# Interface mutations in an antibody Fv against a ToxN/AbiQ toxin

The target is a type III toxin-antitoxin system ToxN/AbiQ family toxin from Clostridium.

Target sequence: MDFIYLTKQFYLDYINCTEIERKLERPYIMFKIKIDEIEFAIPLRSNINHKHVYWTDKANNCGLDFSKTVVITDSNYINTLTVPHIRQNEYDCLIRREYIIKNQLKAYIRLYKKALKHTHIDKNAILCGYSTLQYFHEELNIN

Starting Fv, with heavy chain (HC) and light chain (LC) each numbered sequentially: VH: QVQLVQSGAEVKKPGSSVKVSCKASGGTFSMVTVHWVRQAPGQGLEWIGRIFLLLNEANYNQKFKGRATITADKSTSTAYMELSSLRSEDTAVYYCARLTGLDRAVLDYWGQGTLVTVSS VL: QIQLTQSPSSLSASVGDRVTITCSASSSIDYTYWYQQKPGKAPKAWIYYTTNLASGVPSRFSGSGSGTDYTLTISSLQPEDFATYYCQQHYSIPKTFGGGTKVEIK

This is the structural model for those sequences.
Amino acid sequence: MDFIYLTKQFYLDYINCTEIERKLERPYIMFKIKIDEIEFAIPLRSNINHKHVYWTDKANNCGLDFSKTVVITDSNYINTLTVPHIRQNEYDCLIRREYIIKNQLKAYIRLYKKALKHTHIDKNAILCGYSTLQYFHEELNIN
Amino acid sequence: QVQLVQSGAEVKKPGSSVKVSCKASGGTFSMVTVHWVRQAPGQGLEWIGRIFLLLNEANYNQKFKGRATITADKSTSTAYMELSSLRSEDTAVYYCARLTGLDRAVLDYWGQGTLVTVSS
Amino acid sequence: QIQLTQSPSSLSASVGDRVTITCSASSSIDYTYWYQQKPGKAPKAWIYYTTNLASGVPSRFSGSGSGTDYTLTISSLQPEDFATYYCQQHYSIPKTFGGGTKVEIK
């Protein structure tokens, strides 16, 4: 189970990807997870206002935001110098939950791929256009 | 905070064309879809069309098909609506608007409007 | 295309009155969306997904409905509620608006 920060280089290489967000004080804590040889990173965010989330503190709308998932395409994007500090109540929701989180991420990716085929429907266009997965079509084998 | 800023009012002759711009400015702003809606004086709202920027996919109200062209430049966060073969009934305020985030699907950010007057 | 018929086209009511605006679709839709517009200004999002209030909308507003018949209700009309209200559907293209309901305070 891997909690990481992404490197400054990651955010520089993706600086024009509007939906890939960065906080001013420090980067988001990322939950790193592997599916079918693809390395994903899911940010732990607060004040999330949608349902595509693994909740860690629902009272404060905090959790893993699947809509902001990125693909790690280079090992140099993983910060090996700084270990993230996670609030204990959120850590407790995440520890030993990798299998559940993986299945929920798989479901989100399937939803994204299905929505991409029907973008004339506004909810599908919104889902795809606000999702950071739009920047990883090659890695996801989307034509 | 985040705003949609439209180009200024225009006076046009029948048979000509108009191109209205809509620029996102202020803060971080995803310009995922941009809709164009018009309102003739004293009248209700009429949807012209929209563009989905990811796929560069435009869809039109068939009333305007052949006359309306909606485009966007993601690098400048600017959308455009061009209406050709103008007639007096095209006199209206033209709005750009954006759908809100993942769970709402409502037009929550609107430009200030651009008055287009078509007079002979 | 799906036509939205709003009723009434205008109304005049006293502060404190319960006001109901209807929106009827020519065929079944999934949700309706409501906008408030004051003179000289762009519309503002008011209700989304039939029942959900947009940010900053007072709790005296509510939305309901399904299929072809939808309503916006103001439980106790206030002077600041003077505006025109529009319903909208996003179910099919072209996206369509109702004709609007102008609410005037007596």

All structures and effects reported here are computed by a prediction model, not measured, and real binding may differ.

## 1. HC S30K, E57H and L102G

With HC S30K, E57H and L102G, predicted affinity falls sharply from the starting baseline. Originally, HC S30 hydrogen-bonds to target E19, HC E57 to target T119, and HC L102 lies against target H50, I126, L127 and Y130. Glycine removes that leucine's nonpolar surface, but the candidate cannot be placed reliably and no single cause is established.

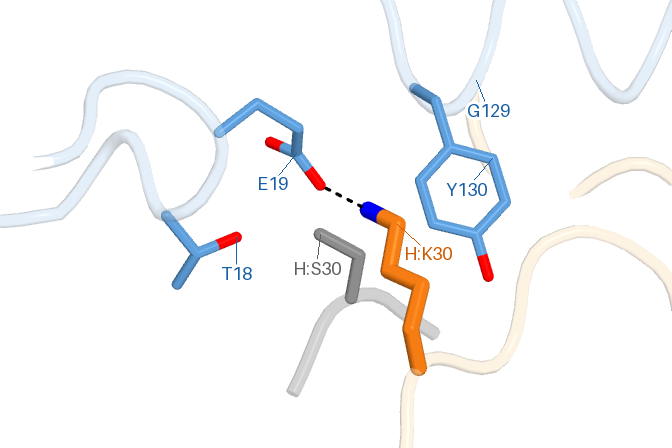
HC S30K (old side chain gray, new orange) near target T18, E19 and Y130 (blue). Dashes in these pictures mark polar contacts in a single prediction; the description keeps to bonds found in a majority of the models.

## 2. HC F29W, G101E and D103E

HC F29W, G101E and D103E are strongly disfavored by the calculation. In the baseline, HC F29 grazes target T18, HC G101 skims target I126 and Y130, and HC D103 hydrogen-bonds to the target K51 backbone. The new geometry is uncertain, although a glutamate at HC 101 could bring unwelcome bulk and charge to a largely nonpolar patch.

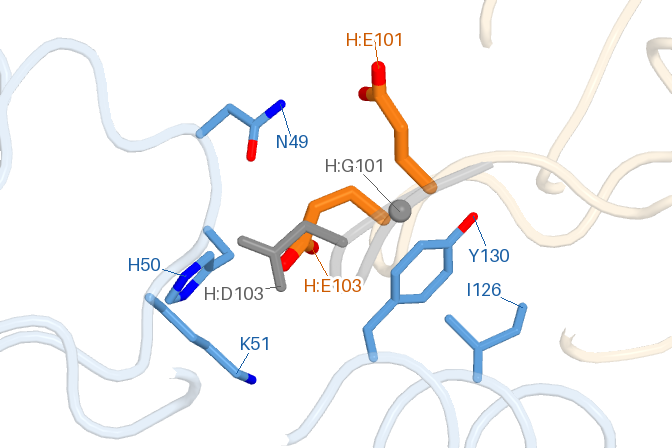
HC D103E and G101E with target H50, K51, I126 and Y130.

## 3. HC F52V and L55F

HC F52V with L55F makes predicted binding much weaker. The baseline HC F52 ring covers target T119, A125 and G129, while HC L55 meets target L116 and T119. No dependable complex emerges. Alanine and glycine leave an open helix surface that suits a ring, and valine may be too short to cover it.

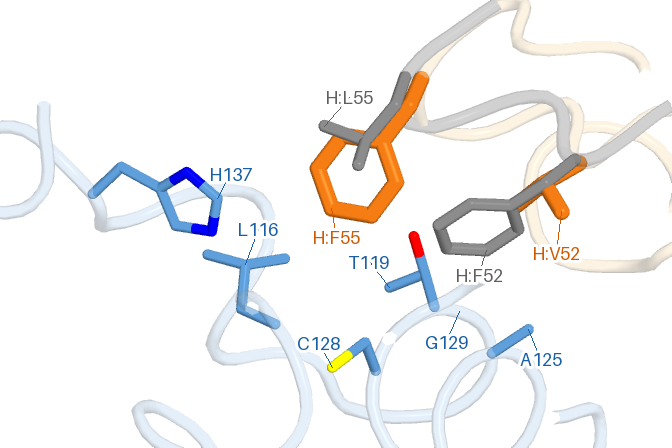
HC F52V and L55F, overlaid on the baseline pose, with target L116, T119, A125 and G129.

## 4. HC T33L and LC I93Y

With HC T33L and LC I93Y, predicted affinity rises. Where threonine hardly reaches target A125, HC L33 rests against both A125 and D122. LC Y93 turns a marginal contact with target H120 into a hydrogen bond to its backbone.

The unchanged HC R50 also gains a salt bridge to target D122, along with packing and a backbone hydrogen bond at target H120. The pair appears to tighten the fit around this loop and helix, and both mutations enter the baseline.

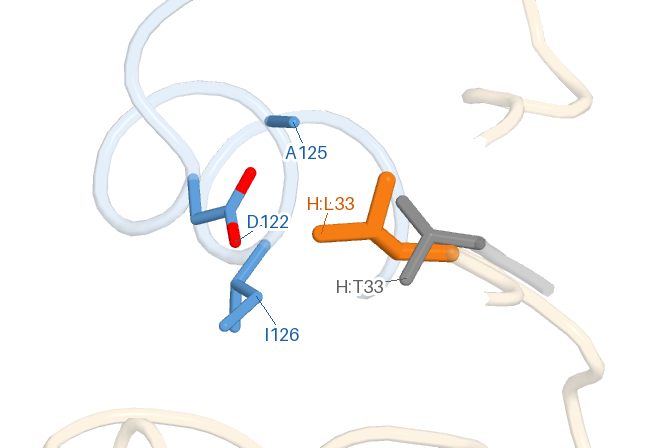
HC T33L with target D122, A125 and I126.

## 5. HC S30N, HC R50M and LC K95R

HC S30N, HC R50M and LC K95R are predicted to diminish binding greatly. In the baseline, HC S30 bonds to target E19, and HC R50 and LC K95 both pair with target D122. The candidate's position is unresolved, but methionine can reproduce neither the arginine's salt bridge nor its hydrogen bonds to the target T119 and H120 backbone, a plausible cost.

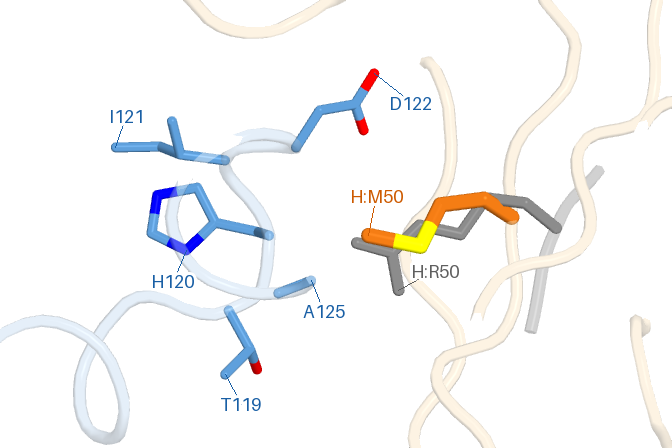
HC R50M with target T119, H120 and D122.

## 6. HC L102I and V106I

HC L102I and V106I leave predicted affinity essentially unchanged, and the baseline stands. HC I102 keeps the leucine's contacts with target H50 and I126 but loses Y130. HC 106 has no persistent target contact in either form. A similar aliphatic side chain thus seems acceptable at HC 102.

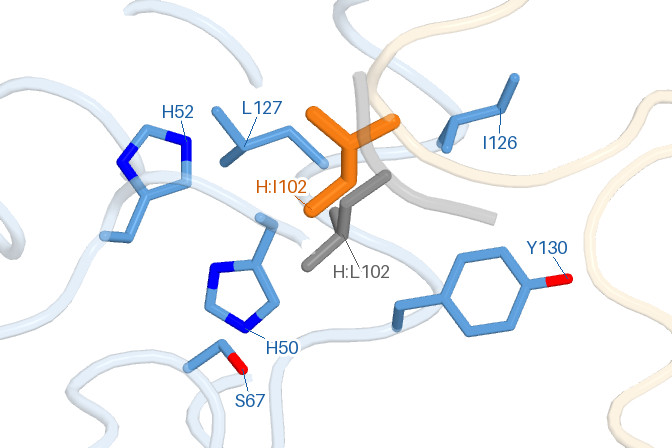
HC L102I with target H50, I126 and Y130.

## 7. HC E57H and LC K95Q

With HC E57H and LC K95Q, predicted binding is far weaker. HC H57 only brushes target T119, losing the glutamate's hydrogen bond, and LC Q95 replaces the salt bridge to target D122 with a hydrogen bond. Elsewhere, HC D103 gains contact with target N49, but HC S30 loses its packing against target E19 and HC K74 its bond to target Y135. A looser hold on target T119 may contribute, though neither mutation is isolated.

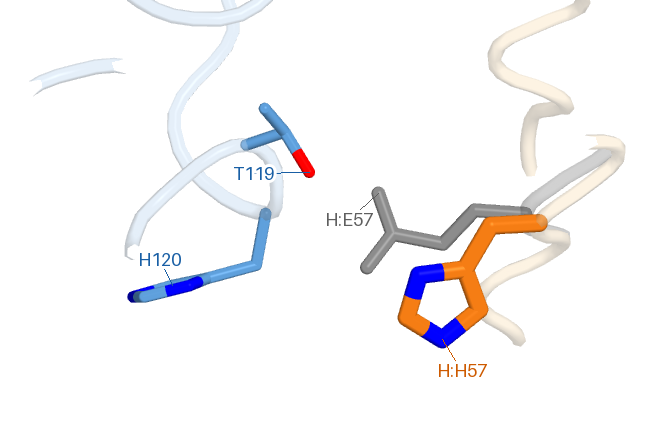
HC E57H with target T119 and H120.

## 8. HC L33T and L99Q

HC L33T with L99Q is heavily disfavored by the calculation. The baseline leucines together cover target D122, A125 and I126, and the candidate has no trustworthy binding geometry. Undoing the earlier HC 33 mutation while placing a polar amide beside target I126 probably erodes this nonpolar packing.

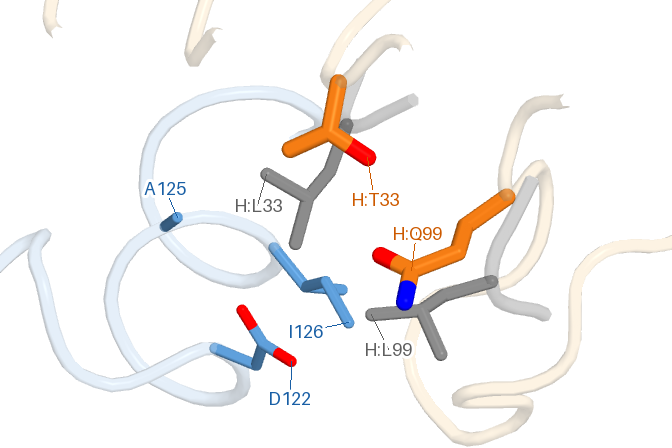
HC L99Q and L33T with target D122, A125 and I126.

## 9. HC R50M and L54Y

For HC R50M and L54Y, predicted affinity falls steeply. Methionine again removes the charged group that engages target T119, H120 and D122, while tyrosine enlarges a residue lying against target Q134. Either could be responsible, and the modelled complex is too uncertain to distinguish them.

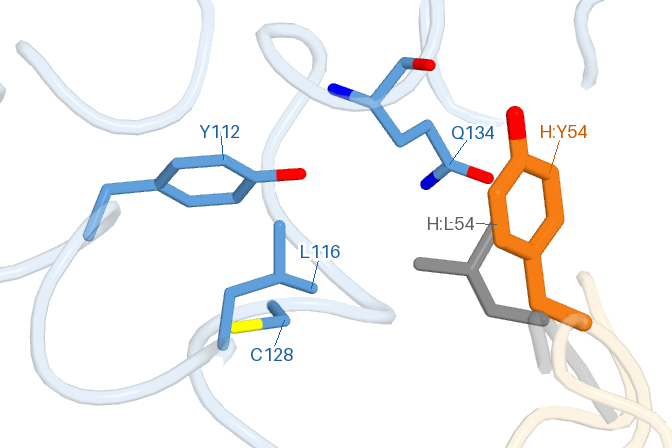
HC L54Y, overlaid on the baseline pose, with target Y112, L116, C128 and Q134.

## 10. HC F29L and L54Y

HC F29L and L54Y give much weaker predicted binding. In the baseline, HC F29 scarcely meets target T18 and HC L54 contacts target Q134; their replacements cannot be located with confidence. This second loss with tyrosine, now with HC R50 intact, suggests limited room at HC 54. However, HC F29L could also disturb its own loop.

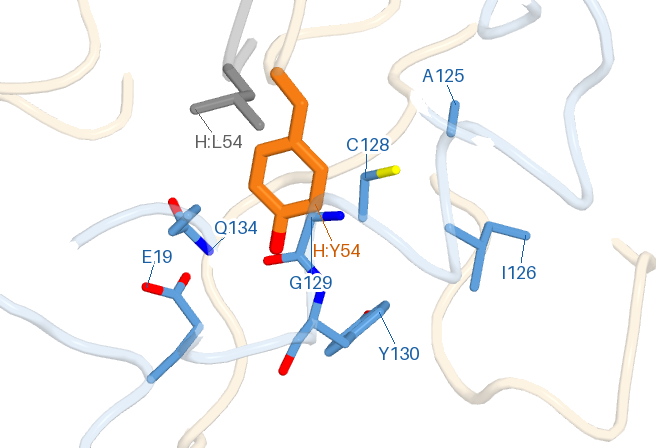
HC L54Y, overlaid on the baseline pose, with target C128, G129, Y130 and Q134.

## 11. HC S30R and D103Y

HC S30R and D103Y are predicted to diminish binding substantially. HC R30 trades the serine's hydrogen bond to target E19 for a salt bridge and bonds to target Q134 and Y135, but leaves Y130. HC Y103 keeps contact with target H50 and adds H52.

Meanwhile, HC K74 loses its own links to target E19 and Y135, and HC R50 its bond to the target H120 backbone. The new arginine may simply displace the framework lysine, so added contacts need not be a net gain.

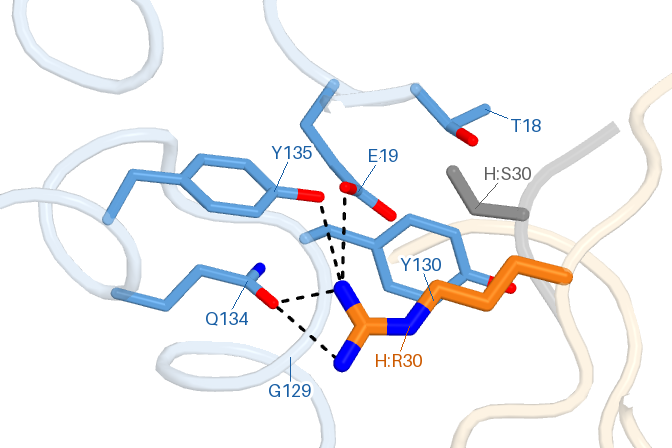
HC S30R with target E19, Y130, Q134 and Y135.

## 12. HC L55H, HC L102D and LC Y93K

With HC L55H, HC L102D and LC Y93K, predicted affinity falls by a wide margin. HC H55 adds a hydrogen bond to target T119, but HC D102 abandons target H50, I126 and Y130 for N49, and LC K93 loses the bond to target H120. HC R50 and L54 also lose packing. Aspartate's poor match to the nonpolar patch, together with the missing tyrosine, probably outweighs the new bond.

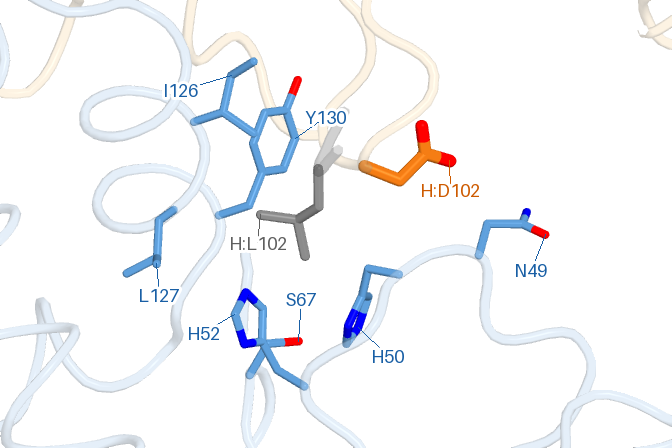
HC L102D with target N49, H50, I126 and Y130.

## 13. HC S30H and N59H

HC S30H and N59H are disfavored by the calculation. HC H30 still hydrogen-bonds to target E19 but exchanges target Y130 for T18. HC H59 settles against target H120, which the asparagine only grazes, while HC R50 loses its packing there. The new contacts may come at the expense of more useful ones.

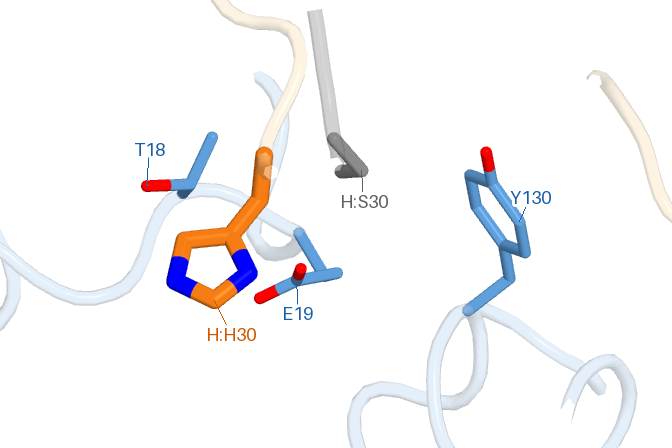
HC S30H with target T18, E19 and Y130.

## 14. HC F52W and N59S

HC F52W with N59S leaves predicted binding far weaker, without a credible docked arrangement. Because baseline HC N59 touches target H120 only lightly, suspicion falls on HC 52. Losses in both the valine and tryptophan candidates suggest that the surface at target T119, A125 and G129 is matched to phenylalanine's size.

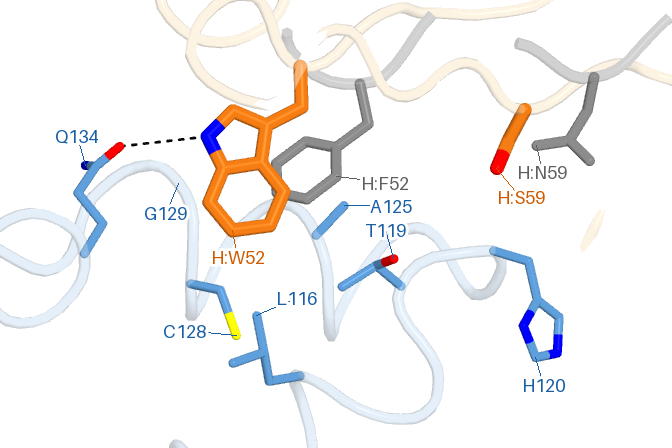
HC F52W and N59S with target T119, H120, A125 and G129.

## 15. HC V32P, HC R104K and LC K95Y

HC V32P, HC R104K and LC K95Y are predicted to boost binding, and all join the baseline. HC P32 retains the valine's contacts with target G129 and Y130, while HC K104 gives up a faint contact with target I126. LC Y95 replaces the salt bridge to target D122 with a hydrogen bond plus packing, and HC F52 gains contact with target C128.

The LC salt bridge is therefore dispensable in this setting. Tyrosine may supply a fit that glutamine lacks in candidate 7, and proline may stiffen its loop, but their contributions cannot be separated.

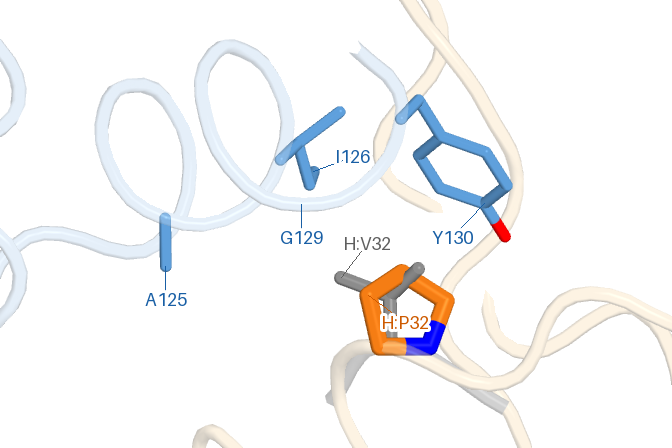
HC V32P with target G129 and Y130.

## 16. HC L55K and T100S

HC L55K and T100S are favored by the calculation and are carried forward. HC K55 preserves the leucine's packing against target T119 and adds hydrogen bonds to T119 and the target L116 backbone. HC S100, like threonine, only skims target I126 and Y130, while HC L102 gains contact with target K123. Lysine's aliphatic stem and polar tip plausibly suit this junction of helix and loop, although the serine may also contribute.

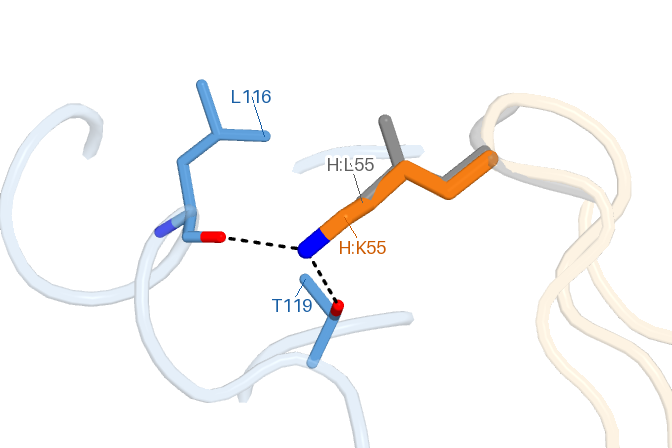
HC L55K with target L116 and T119.

## Final design and interface requirements

Candidate 16 is the best overall, with much stronger predicted binding than the start and a confidently modelled interface. It carries HC V32P, T33L, L55K, T100S and R104K, with LC I93Y and K95Y.

Final sequence: VH: QVQLVQSGAEVKKPGSSVKVSCKASGGTFSMPLVHWVRQAPGQGLEWIGRIFLLKNEANYNQKFKGRATITADKSTSTAYMELSSLRSEDTAVYYCARLSGLDKAVLDYWGQGTLVTVSS VL: QIQLTQSPSSLSASVGDRVTITCSASSSIDYTYWYQQKPGKAPKAWIYYTTNLASGVPSRFSGSGSGTDYTLTISSLQPEDFATYYCQQHYSYPYTFGGGTKVEIK

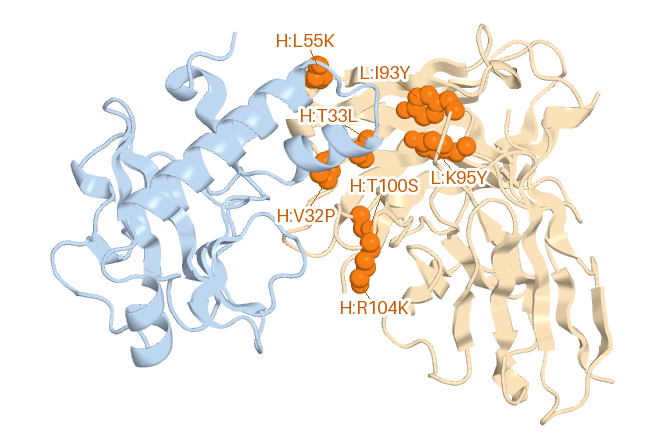
The final complex, with the target pale blue, the binder pale orange and side chains that differ from the start as orange spheres.

The predictions favor nonpolar coverage of the helical face formed by target A125, I126, G129 and Y130. This comes from phenylalanine at HC 52, proline at HC 32, leucines at HC 33 and 99, and leucine or isoleucine at HC 102.

Around target T119, H120 and D122, they favor hydrogen-bonding side chains. HC R50 links the loop backbone to the aspartate, HC K55, HC E57 and LC Y93 hold the loop, and HC H35 and LC Y95 bond to target D122. A small serine at HC 30 serves target E19 and Y130 while leaving HC K74 free to reach target Y135.

Disfavored candidates contain larger residues at HC 30, methionine at HC 50, a resized HC 52, tyrosine at HC 54, histidine at HC 57, polar replacements at HC 99, 101 or 102, or glycine at HC 102. Since every candidate combines mutations, these warnings are inferences. Overall, the predictions favor adding contacts around target T119 to A125 while keeping the HC R50 network and the nonpolar packing in place.